# Mutating a minibinder against a DUF2147 domain-containing protein

Target, a DUF2147 domain-containing protein from Pseudomonadota: MKASLVFRRSGGSMMLFVMGLFFAVVTHAQQVAADEIIGTWEADDGSVKLEMYKAGSEFEARLLYGNQVVESDNVTFKPDTKNPNPALRSRLLKNIVFLSGLHWEDDQWTGGSLYDGSTGRTYTCKVTIKEGQMHLRGYLGISALGQTKVFHRAKG

Starting minibinder and first template: MKKSELKKKIREIIDEMQDKGLLDEEFDADEVIEGVLHYNDFIRENPDEFFEDQEEFADEIFKSPEQIKNYKKLLKKLKKAMKEYYEDDYEDDD

Predicted structure:
Amino acid sequence: MKASLVFRRSGGSMMLFVMGLFFAVVTHAQQVAADEIIGTWEADDGSVKLEMYKAGSEFEARLLYGNQVVESDNVTFKPDTKNPNPALRSRLLKNIVFLSGLHWEDDQWTGGSLYDGSTGRTYTCKVTIKEGQMHLRGYLGISALGQTKVFHRAKG
Amino acid sequence: MKKSELKKKIREIIDEMQDKGLLDEEFDADEVIEGVLHYNDFIRENPDEFFEDQEEFADEIFKSPEQIKNYKKLLKKLKKAMKEYYEDDYEDDD
């Protein structure tokens, strides 16, 4: 009798371990899914290259290349002359954090801020990944009236 | 017009422009309808301001003059549909 009761308490601990393991597995799967955005991406039309990375609980991107923000040599980055902040206008647009505030929600990354150095304007953005391609949608107010740019993974 | 007629009108605008190759398939008619109805109170009171802001966005976000022209054509058709919706001065509760 006492031996079987001891095994039943061990069974209760195994029940708690299973529930804890299930919680950890679900949490890990959500973090892995959200981390899918991390990496280097290049627009299919070749117009933009970016590096997406995790910044605290959110995701950010550095601008690696933009065909509208380089000089006619297609290599030299322009300065950020249209920035609303005068203190930032002398910086080069290379490697700026131009996308920020993306958070994982409902199988997408939402609530992002997208800075376009070629115009000095900031837009809202959201991201989805479909069949290994990143869909970056920029918009003003109504996302359905926005524009999507499609990216493939780049090797570096 | 009634709300149901507005929704049908917007869907017809988008479908027709997509069939003619004037809009990309990424413009989802149901999402556009949902979006303009979400902003319905603002658009009713400020139709010119709302659509002018969207036109400025088009000038800045699209790189092709043809894409800008077609986007602005969509905005003009949507603005007209919304103004016609408000002219009847009754609520469509279907």
């Amino acid at each position: 009798m006492k031996a079987s009761l001891v095994f039943r308490r061990s069974g209760g601990s195994m029940m708690l371990f299973v529930m804890g393991l299930f919680f950890a597995v679900v949490t890990h799967a959500q973090q892995v899914a959200a981390d899918e955005i991390i990496g280097t991406w290049e627009a299919d039309d070749g117009s933009v290259k970016l590096e997406m990375y995790k910044a605290g609980s959110e995701f950010e991107a550095r601008l690696l290349y933009g065909n509208q923000v380089v000089e006619s040599d297609n290599v030299t980055f322009k300065p950020d002359t249209k920035n609303p902040n005068p203190a930032l206008r002398s910086r080069l647009l290379k490697n700026i954090v131009f996308l920020s505030g993306l958070h994982w929600e409902d199988d997408q990354w939402t609530g992002g801020s997208l800075y376009d150095g070629s115009t000095g304007r900031t837009y809202t953005c959201k991201v989805t990944i479909k069949e290994g391609q990143m869909h970056l949608r920029g918009y003003l107010g109504i996302s359905a009236l926005g524009q999507t740019k499609v990216f493939h993974r780049a090797k570096g | 017009m009634k709300k149901s007629e507005l929704k049908k009108k917007i869907r017809e605008i988008i479908d027709e422009m997509q069939d003619k190759g004037l809009l990309d398939e990424e413009f989802d008619a149901d999402e556009v309808i949902e979006g303009v109805l979400h902003y319905n109170d603002f658009i009713r009171e400020n139709p010119d301001e709302f659509f002018e802001d969207q036109e400025e966005f088009a000038d800045e976000i699209f790189k092709s003059p043809e894409q800008i022209k077609n986007y602005k054509k969509l905005l003009k058709k949507l603005k007209k549909a919304m103004k016609e919706y408000y002219e009847d001065d009754y609520e469509d509760d279907d």

However plausible, the structures and binding effects described here are computed predictions, not measurements.

## Round 1: D53I + E60N

In binder helix 4, D53 grazes target L140, while E60 forms a salt bridge with target R121 and a hydrogen bond with Y123. What does removing both charges do?

Prediction: The pair is predicted to diminish binding, so the template stays. No reliable pose emerges; losing acids near target R121 may be responsible.

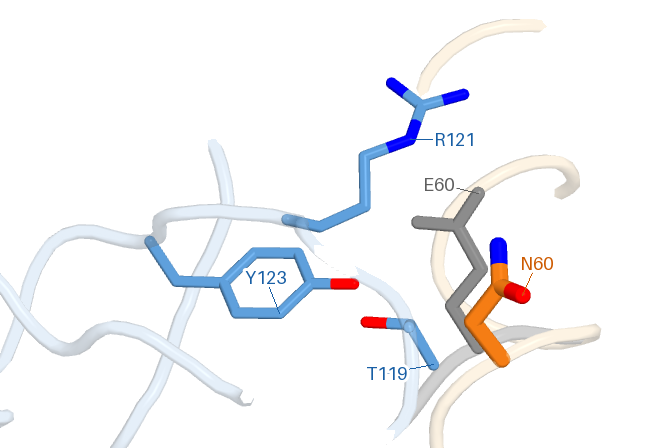
E60N overlaid on the template's pose near target T119, R121 and Y123, with the old side chain gray, the new one orange and target residues blue. Only one of the repeated predictions is pictured each time, with dashes for its possible hydrogen bonds; the text counts only contacts that most of the models share.

## Round 2: E26T + V36Y

Binder loop residue E26 pairs with target R137 and hydrogen-bonds to T148; V36, in binder helix 2, skims target I142. How do threonine and tyrosine fare?

Prediction: The predicted effect is negative, and neither is kept. The binder's placement is uncertain. Threonine cannot preserve the salt bridge, though tyrosine may also fit poorly.

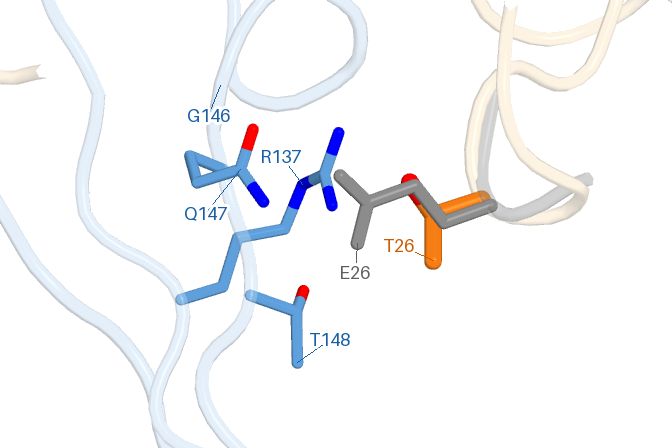
E26T overlaid on the template's pose near target R137 and T148.

## Round 3: E60L + Y71F

Binder E60 engages target R121 and Y123. Y71, in binder helix 5, rests on target L145 and hydrogen-bonds to its backbone. What if both become nonpolar?

Prediction: This is predicted to be damaging and is discarded. No dependable pose results, but neither new side chain can form the old polar bonds, a plausible cost.

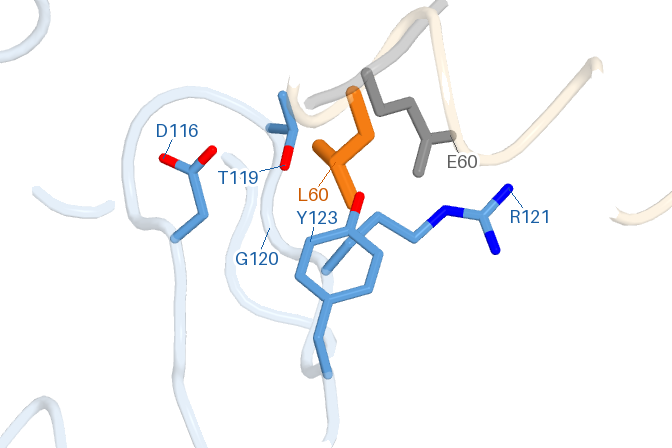
E60L overlaid on the template's pose near target R121 and Y123.

## Round 4: E31I + Q54L

Binder E31, in helix 2, brushes target A144; binder Q54, in helix 4, hydrogen-bonds to the backbone of target L140. Do hydrophobic replacements suit this nonpolar loop?

Prediction: They are predicted to diminish binding, leaving the template unchanged. The new contacts are uncertain. Even a nonpolar loop has a polar backbone, so losing glutamine's hydrogen bond may matter.

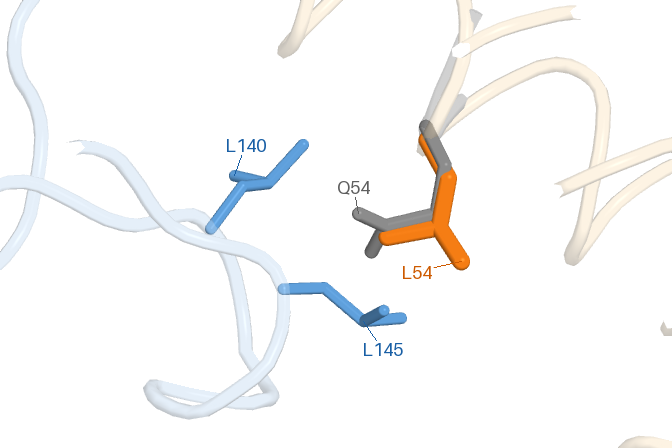
Q54L overlaid on the template's pose near target L140 and L145.

## Round 5: Y39K + F62K

Binder Y39, in helix 2, lies against target G141 and I142, and binder loop residue F62 against target Q147. What happens when both become lysine?

Prediction: The predicted effect is positive, and this variant becomes the template. Both lysines preserve the packing. Binder I61 moves from target Y123 to Q147, and binder E26 loses its polar bonds. These contacts do not explain the gain.

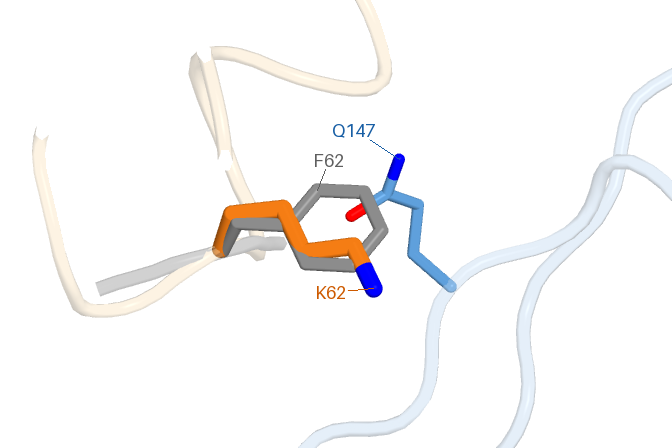
F62K beside target Q147, with the earlier binder overlaid on the variant's pose.

## Round 6: V36F + K62E

Binder V36 hardly reaches target I142, and binder K62 leans on target Q147. What follows from a larger side chain and a reversed charge?

Prediction: Together they are predicted to boost binding, and both enter the template. F36 packs against target I142 and L145. E62 forms a salt bridge with target K149 and hydrogen-bonds to S47, although it approaches the like-charged D45. Fuller packing may help, but neither mutation is tested alone.

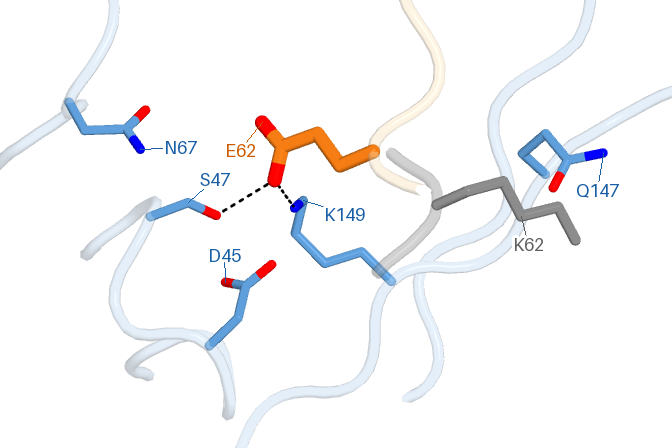
K62E among target D45, S47, Q147 and K149.

## Round 7: K39F + Y71F

Binder K39 touches target G141, while the hydroxyl of binder Y71 bonds to the backbone of target L145. Can phenylalanine stand in for both?

Prediction: The swap is predicted to be severely damaging and is dropped. No trustworthy pose is found. Y71F removes a hydrogen-bonding group, as in round 3, but K39F may share the blame.

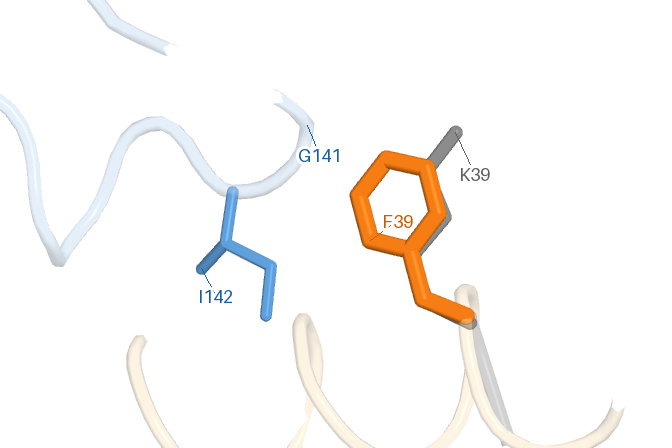
K39F overlaid on the template's pose near target G141 and I142.

## Round 8: E60Q + E62Q

Binder E60 and E62 pair with target R121 and K149, respectively, but also sit near the target acids D116 and D45. How do neutral amides compare?

Prediction: They are predicted to be tolerated, with binding about unchanged, and the template stays. Q60 retains packing against target T119, and Q62 hydrogen-bonds to target K149. Relief from repulsion may offset the lost salt bridges.

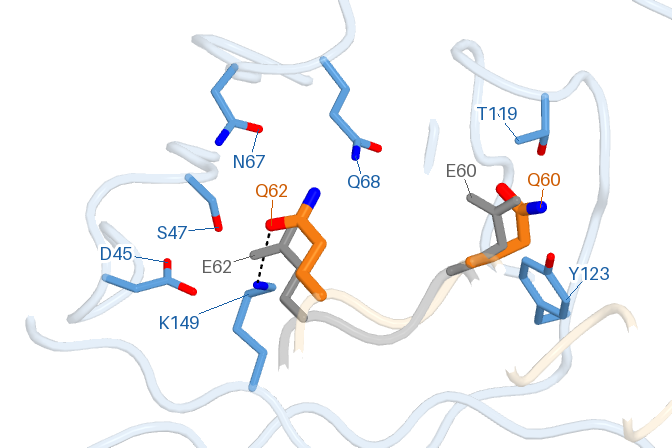
E60Q + E62Q near target D45, T119, Y123 and K149.

## Round 9: K39Q + F50P

Binder K39 meets target G141, and F50, in binder helix 4, covers target I142. What do glutamine and proline do here?

Prediction: The predicted effect is strongly negative, so neither is retained. The binder cannot be placed reliably. Proline removes an aromatic contact and may distort the helix, while the part played by K39Q is unresolved.

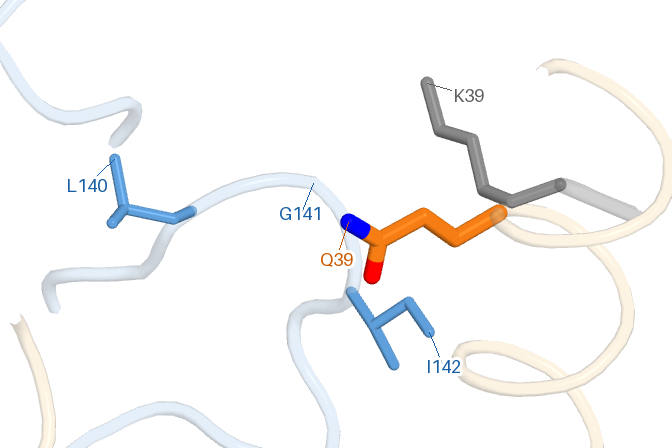
K39Q overlaid on the template's pose near target L140, G141 and I142.

## Round 10: F36V + K39S

From binder helix 2, F36 contacts target I142 and L145, and K39 contacts target G141. What comes of shortening both?

Prediction: Shortening is predicted to diminish binding sharply, and the template stands. V36 and S39 only graze target I142 and G141, respectively. The pose shifts, and binder F57 loses contact with target G138. A new hydrogen bond from binder E31 to target S143 apparently cannot make up for the thinner packing.

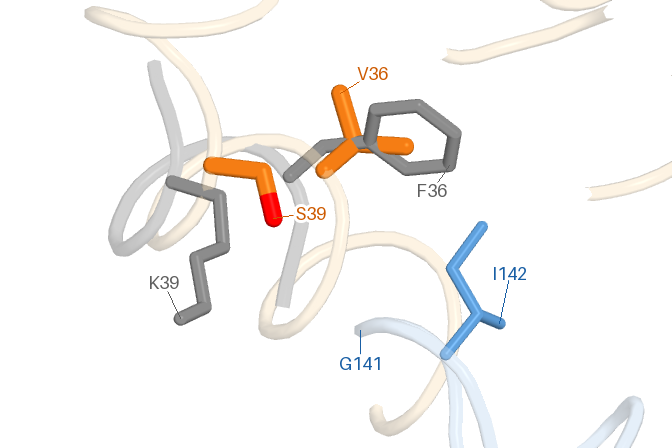
F36V + K39S near target G141 and I142, with the earlier binder overlaid on the variant's pose.

## Round 11: E26Y + E62R

In this template, binder loop residues E26 and E62 form salt bridges with target R137 and K149, respectively. How do tyrosine and arginine perform?

Prediction: The pair is predicted to be damaging and is set aside. Y26 rests on target T148, while R62 lies along target Q147 and bonds to the backbone of L145 and G146. These contacts probably fail to repay the lost charge pairing.

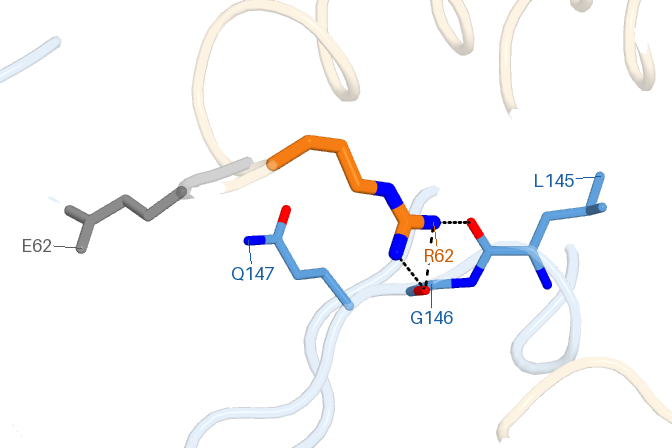
E62R near target L145, G146 and Q147, with the earlier binder overlaid on the variant's pose.

## Round 12: K39V + I43V

Binder K39 sits against target G141, and I43, in binder helix 3, lightly touches target I142. Does valine fit both places?

Prediction: A large negative effect is predicted, and the template is retained. With no reliable pose, the cause is unclear, but valine shortens both side chains and is a relatively poor helix former.

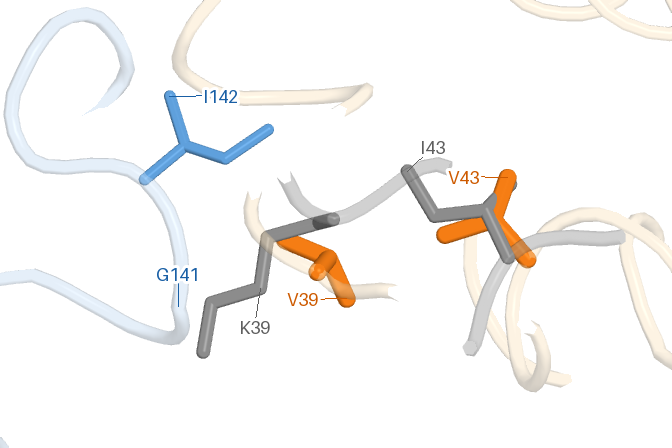
K39V + I43V overlaid on the template's pose near target G141 and I142.

## Round 13: F57N + E62D

F57, in binder helix 4, nestles among target Y123, G138, Y139, L140, G146 and Q147. Binder E62 reaches target S47 and K149. What do smaller, polar residues bring?

Prediction: They are predicted to be highly damaging and are not adopted. No convincing pose emerges. Asparagine probably cannot fill the ring's space, although the shorter reach of aspartate could contribute.

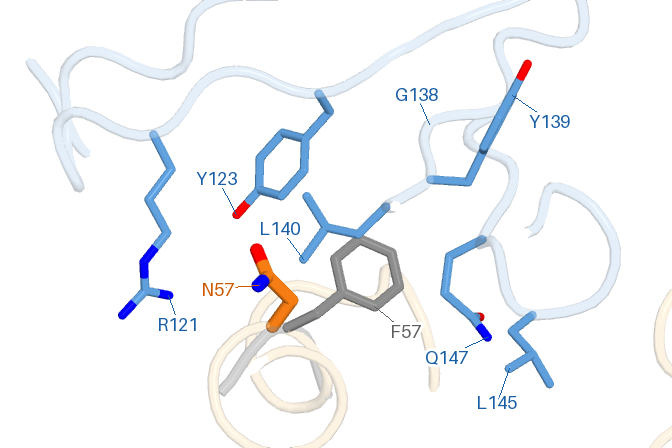
F57N overlaid on the template's pose near target Y123, G138, Y139, L140 and Q147.

## Round 14: K39Y + E60L

Binder K39 contacts target G141; binder E60 touches target T119 and pairs with R121. What happens when tyrosine returns alongside a leucine?

Prediction: The combination is predicted to diminish binding, so the template holds. Y39 packs against target G141 and I142 and bonds to the G141 backbone, while L60 meets target T119 and Y123. Leucine may be ill-suited to charged surroundings where glutamine appeared acceptable, but the contacts do not settle the cause.

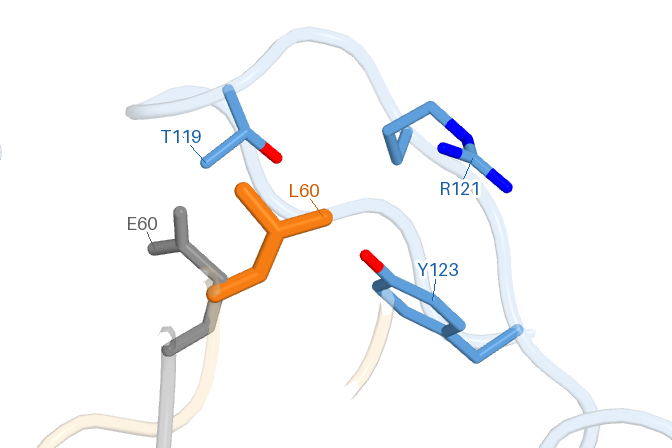
E60L beside target T119, R121 and Y123.

## Round 15: I61S + E62K

In the binder loop after helix 4, I61 touches target Q147, and E62 bonds to target S47 and K149 near D45. What do serine and lysine change?

Prediction: They are predicted to boost binding greatly, giving a new template. S61 still touches target Q147, and K62 forms a salt bridge with target D45. Binder D24 also engages target R137 and T148, although some aromatic packing is lost elsewhere. Turning repulsion into attraction may help, yet the reverse mutation accompanied a gain in round 6, so lysine cannot take sole credit.

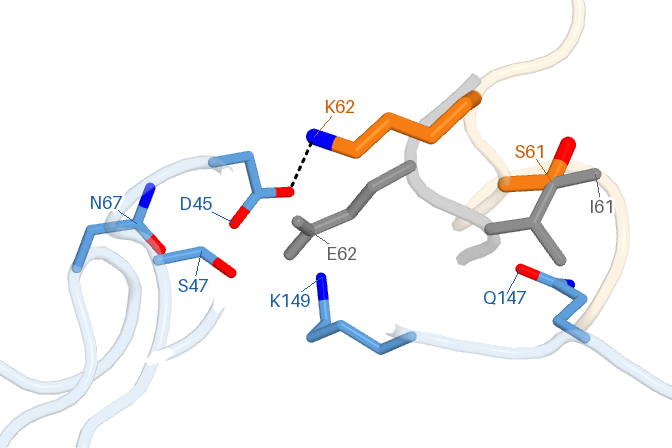
I61S + E62K among target D45, S47, Q147 and K149.

## Round 16: Q54W + S61L

Binder Q54 bonds to the backbone of target L140 and contacts L145; binder S61 adjoins target Q147. How does added bulk play out?

Prediction: The predicted effect is strongly negative, and both mutations are rejected. The new pose is uncertain. Tryptophan may crowd the target loop and break the backbone bond, and leucine may undo a benefit of serine.

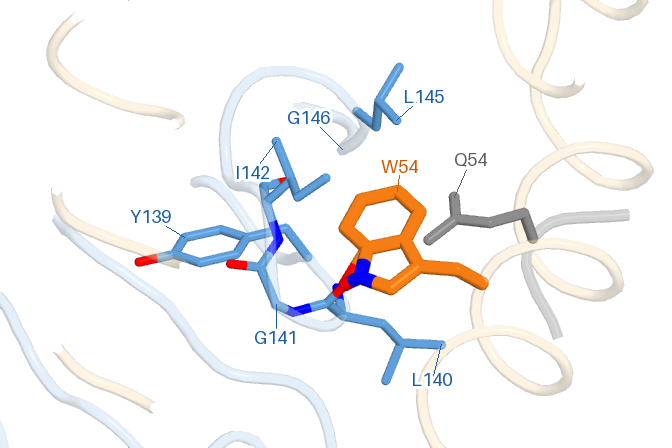
Q54W near target L140, G141, I142 and L145.

## What the target wants from a binder

The best design comes from round 15. It carries V36F + Y39K + I61S + F62K and is predicted to bind far better than the start.

Final sequence: MKKSELKKKIREIIDEMQDKGLLDEEFDADEVIEGFLHKNDFIRENPDEFFEDQEEFADESKKSPEQIKNYKKLLKKLKKAMKEYYEDDYEDDD

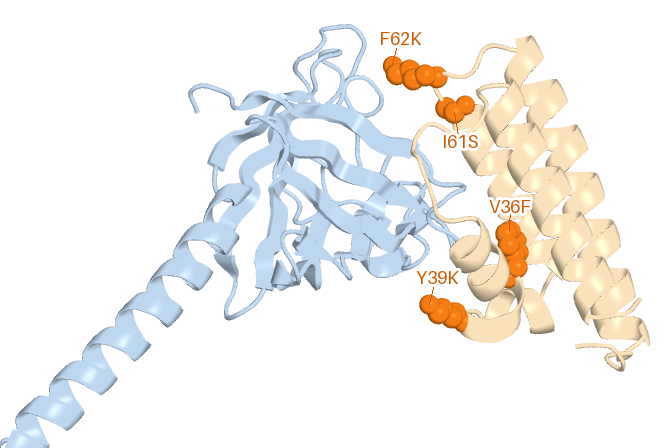
The whole final complex, with the target pale blue, the binder pale orange and side chains that differ from the start as orange spheres.

Because every round pairs mutations, preferences at single positions remain inferences. The predictions favor a hydrophobic center: aromatic F57 of the binder against target Y123, G138, L140, G146 and Q147, with binder M17, F27, V32, F36 and I43 covering target loop residues I142, A144 and L145. They also favor binder Q54, whose amide bonds to that loop's backbone.

Around this center, the predictions favor complementary charges: binder D24 and E25 facing target R137, binder D53 and E56 facing target R121, and binder K62, beside a small S61, facing target D45. Binder position 60 appears to accept glutamate or glutamine. Binder K39 is best retained, since every pair replacing it is predicted to diminish binding, though its contacts do not show why.

On the binder, the predictions argue against shrinking F36 or F57, putting proline in helix 4, removing the Y71 hydroxyl, and placing bulky nonpolar side chains at positions 54, 60 or 61.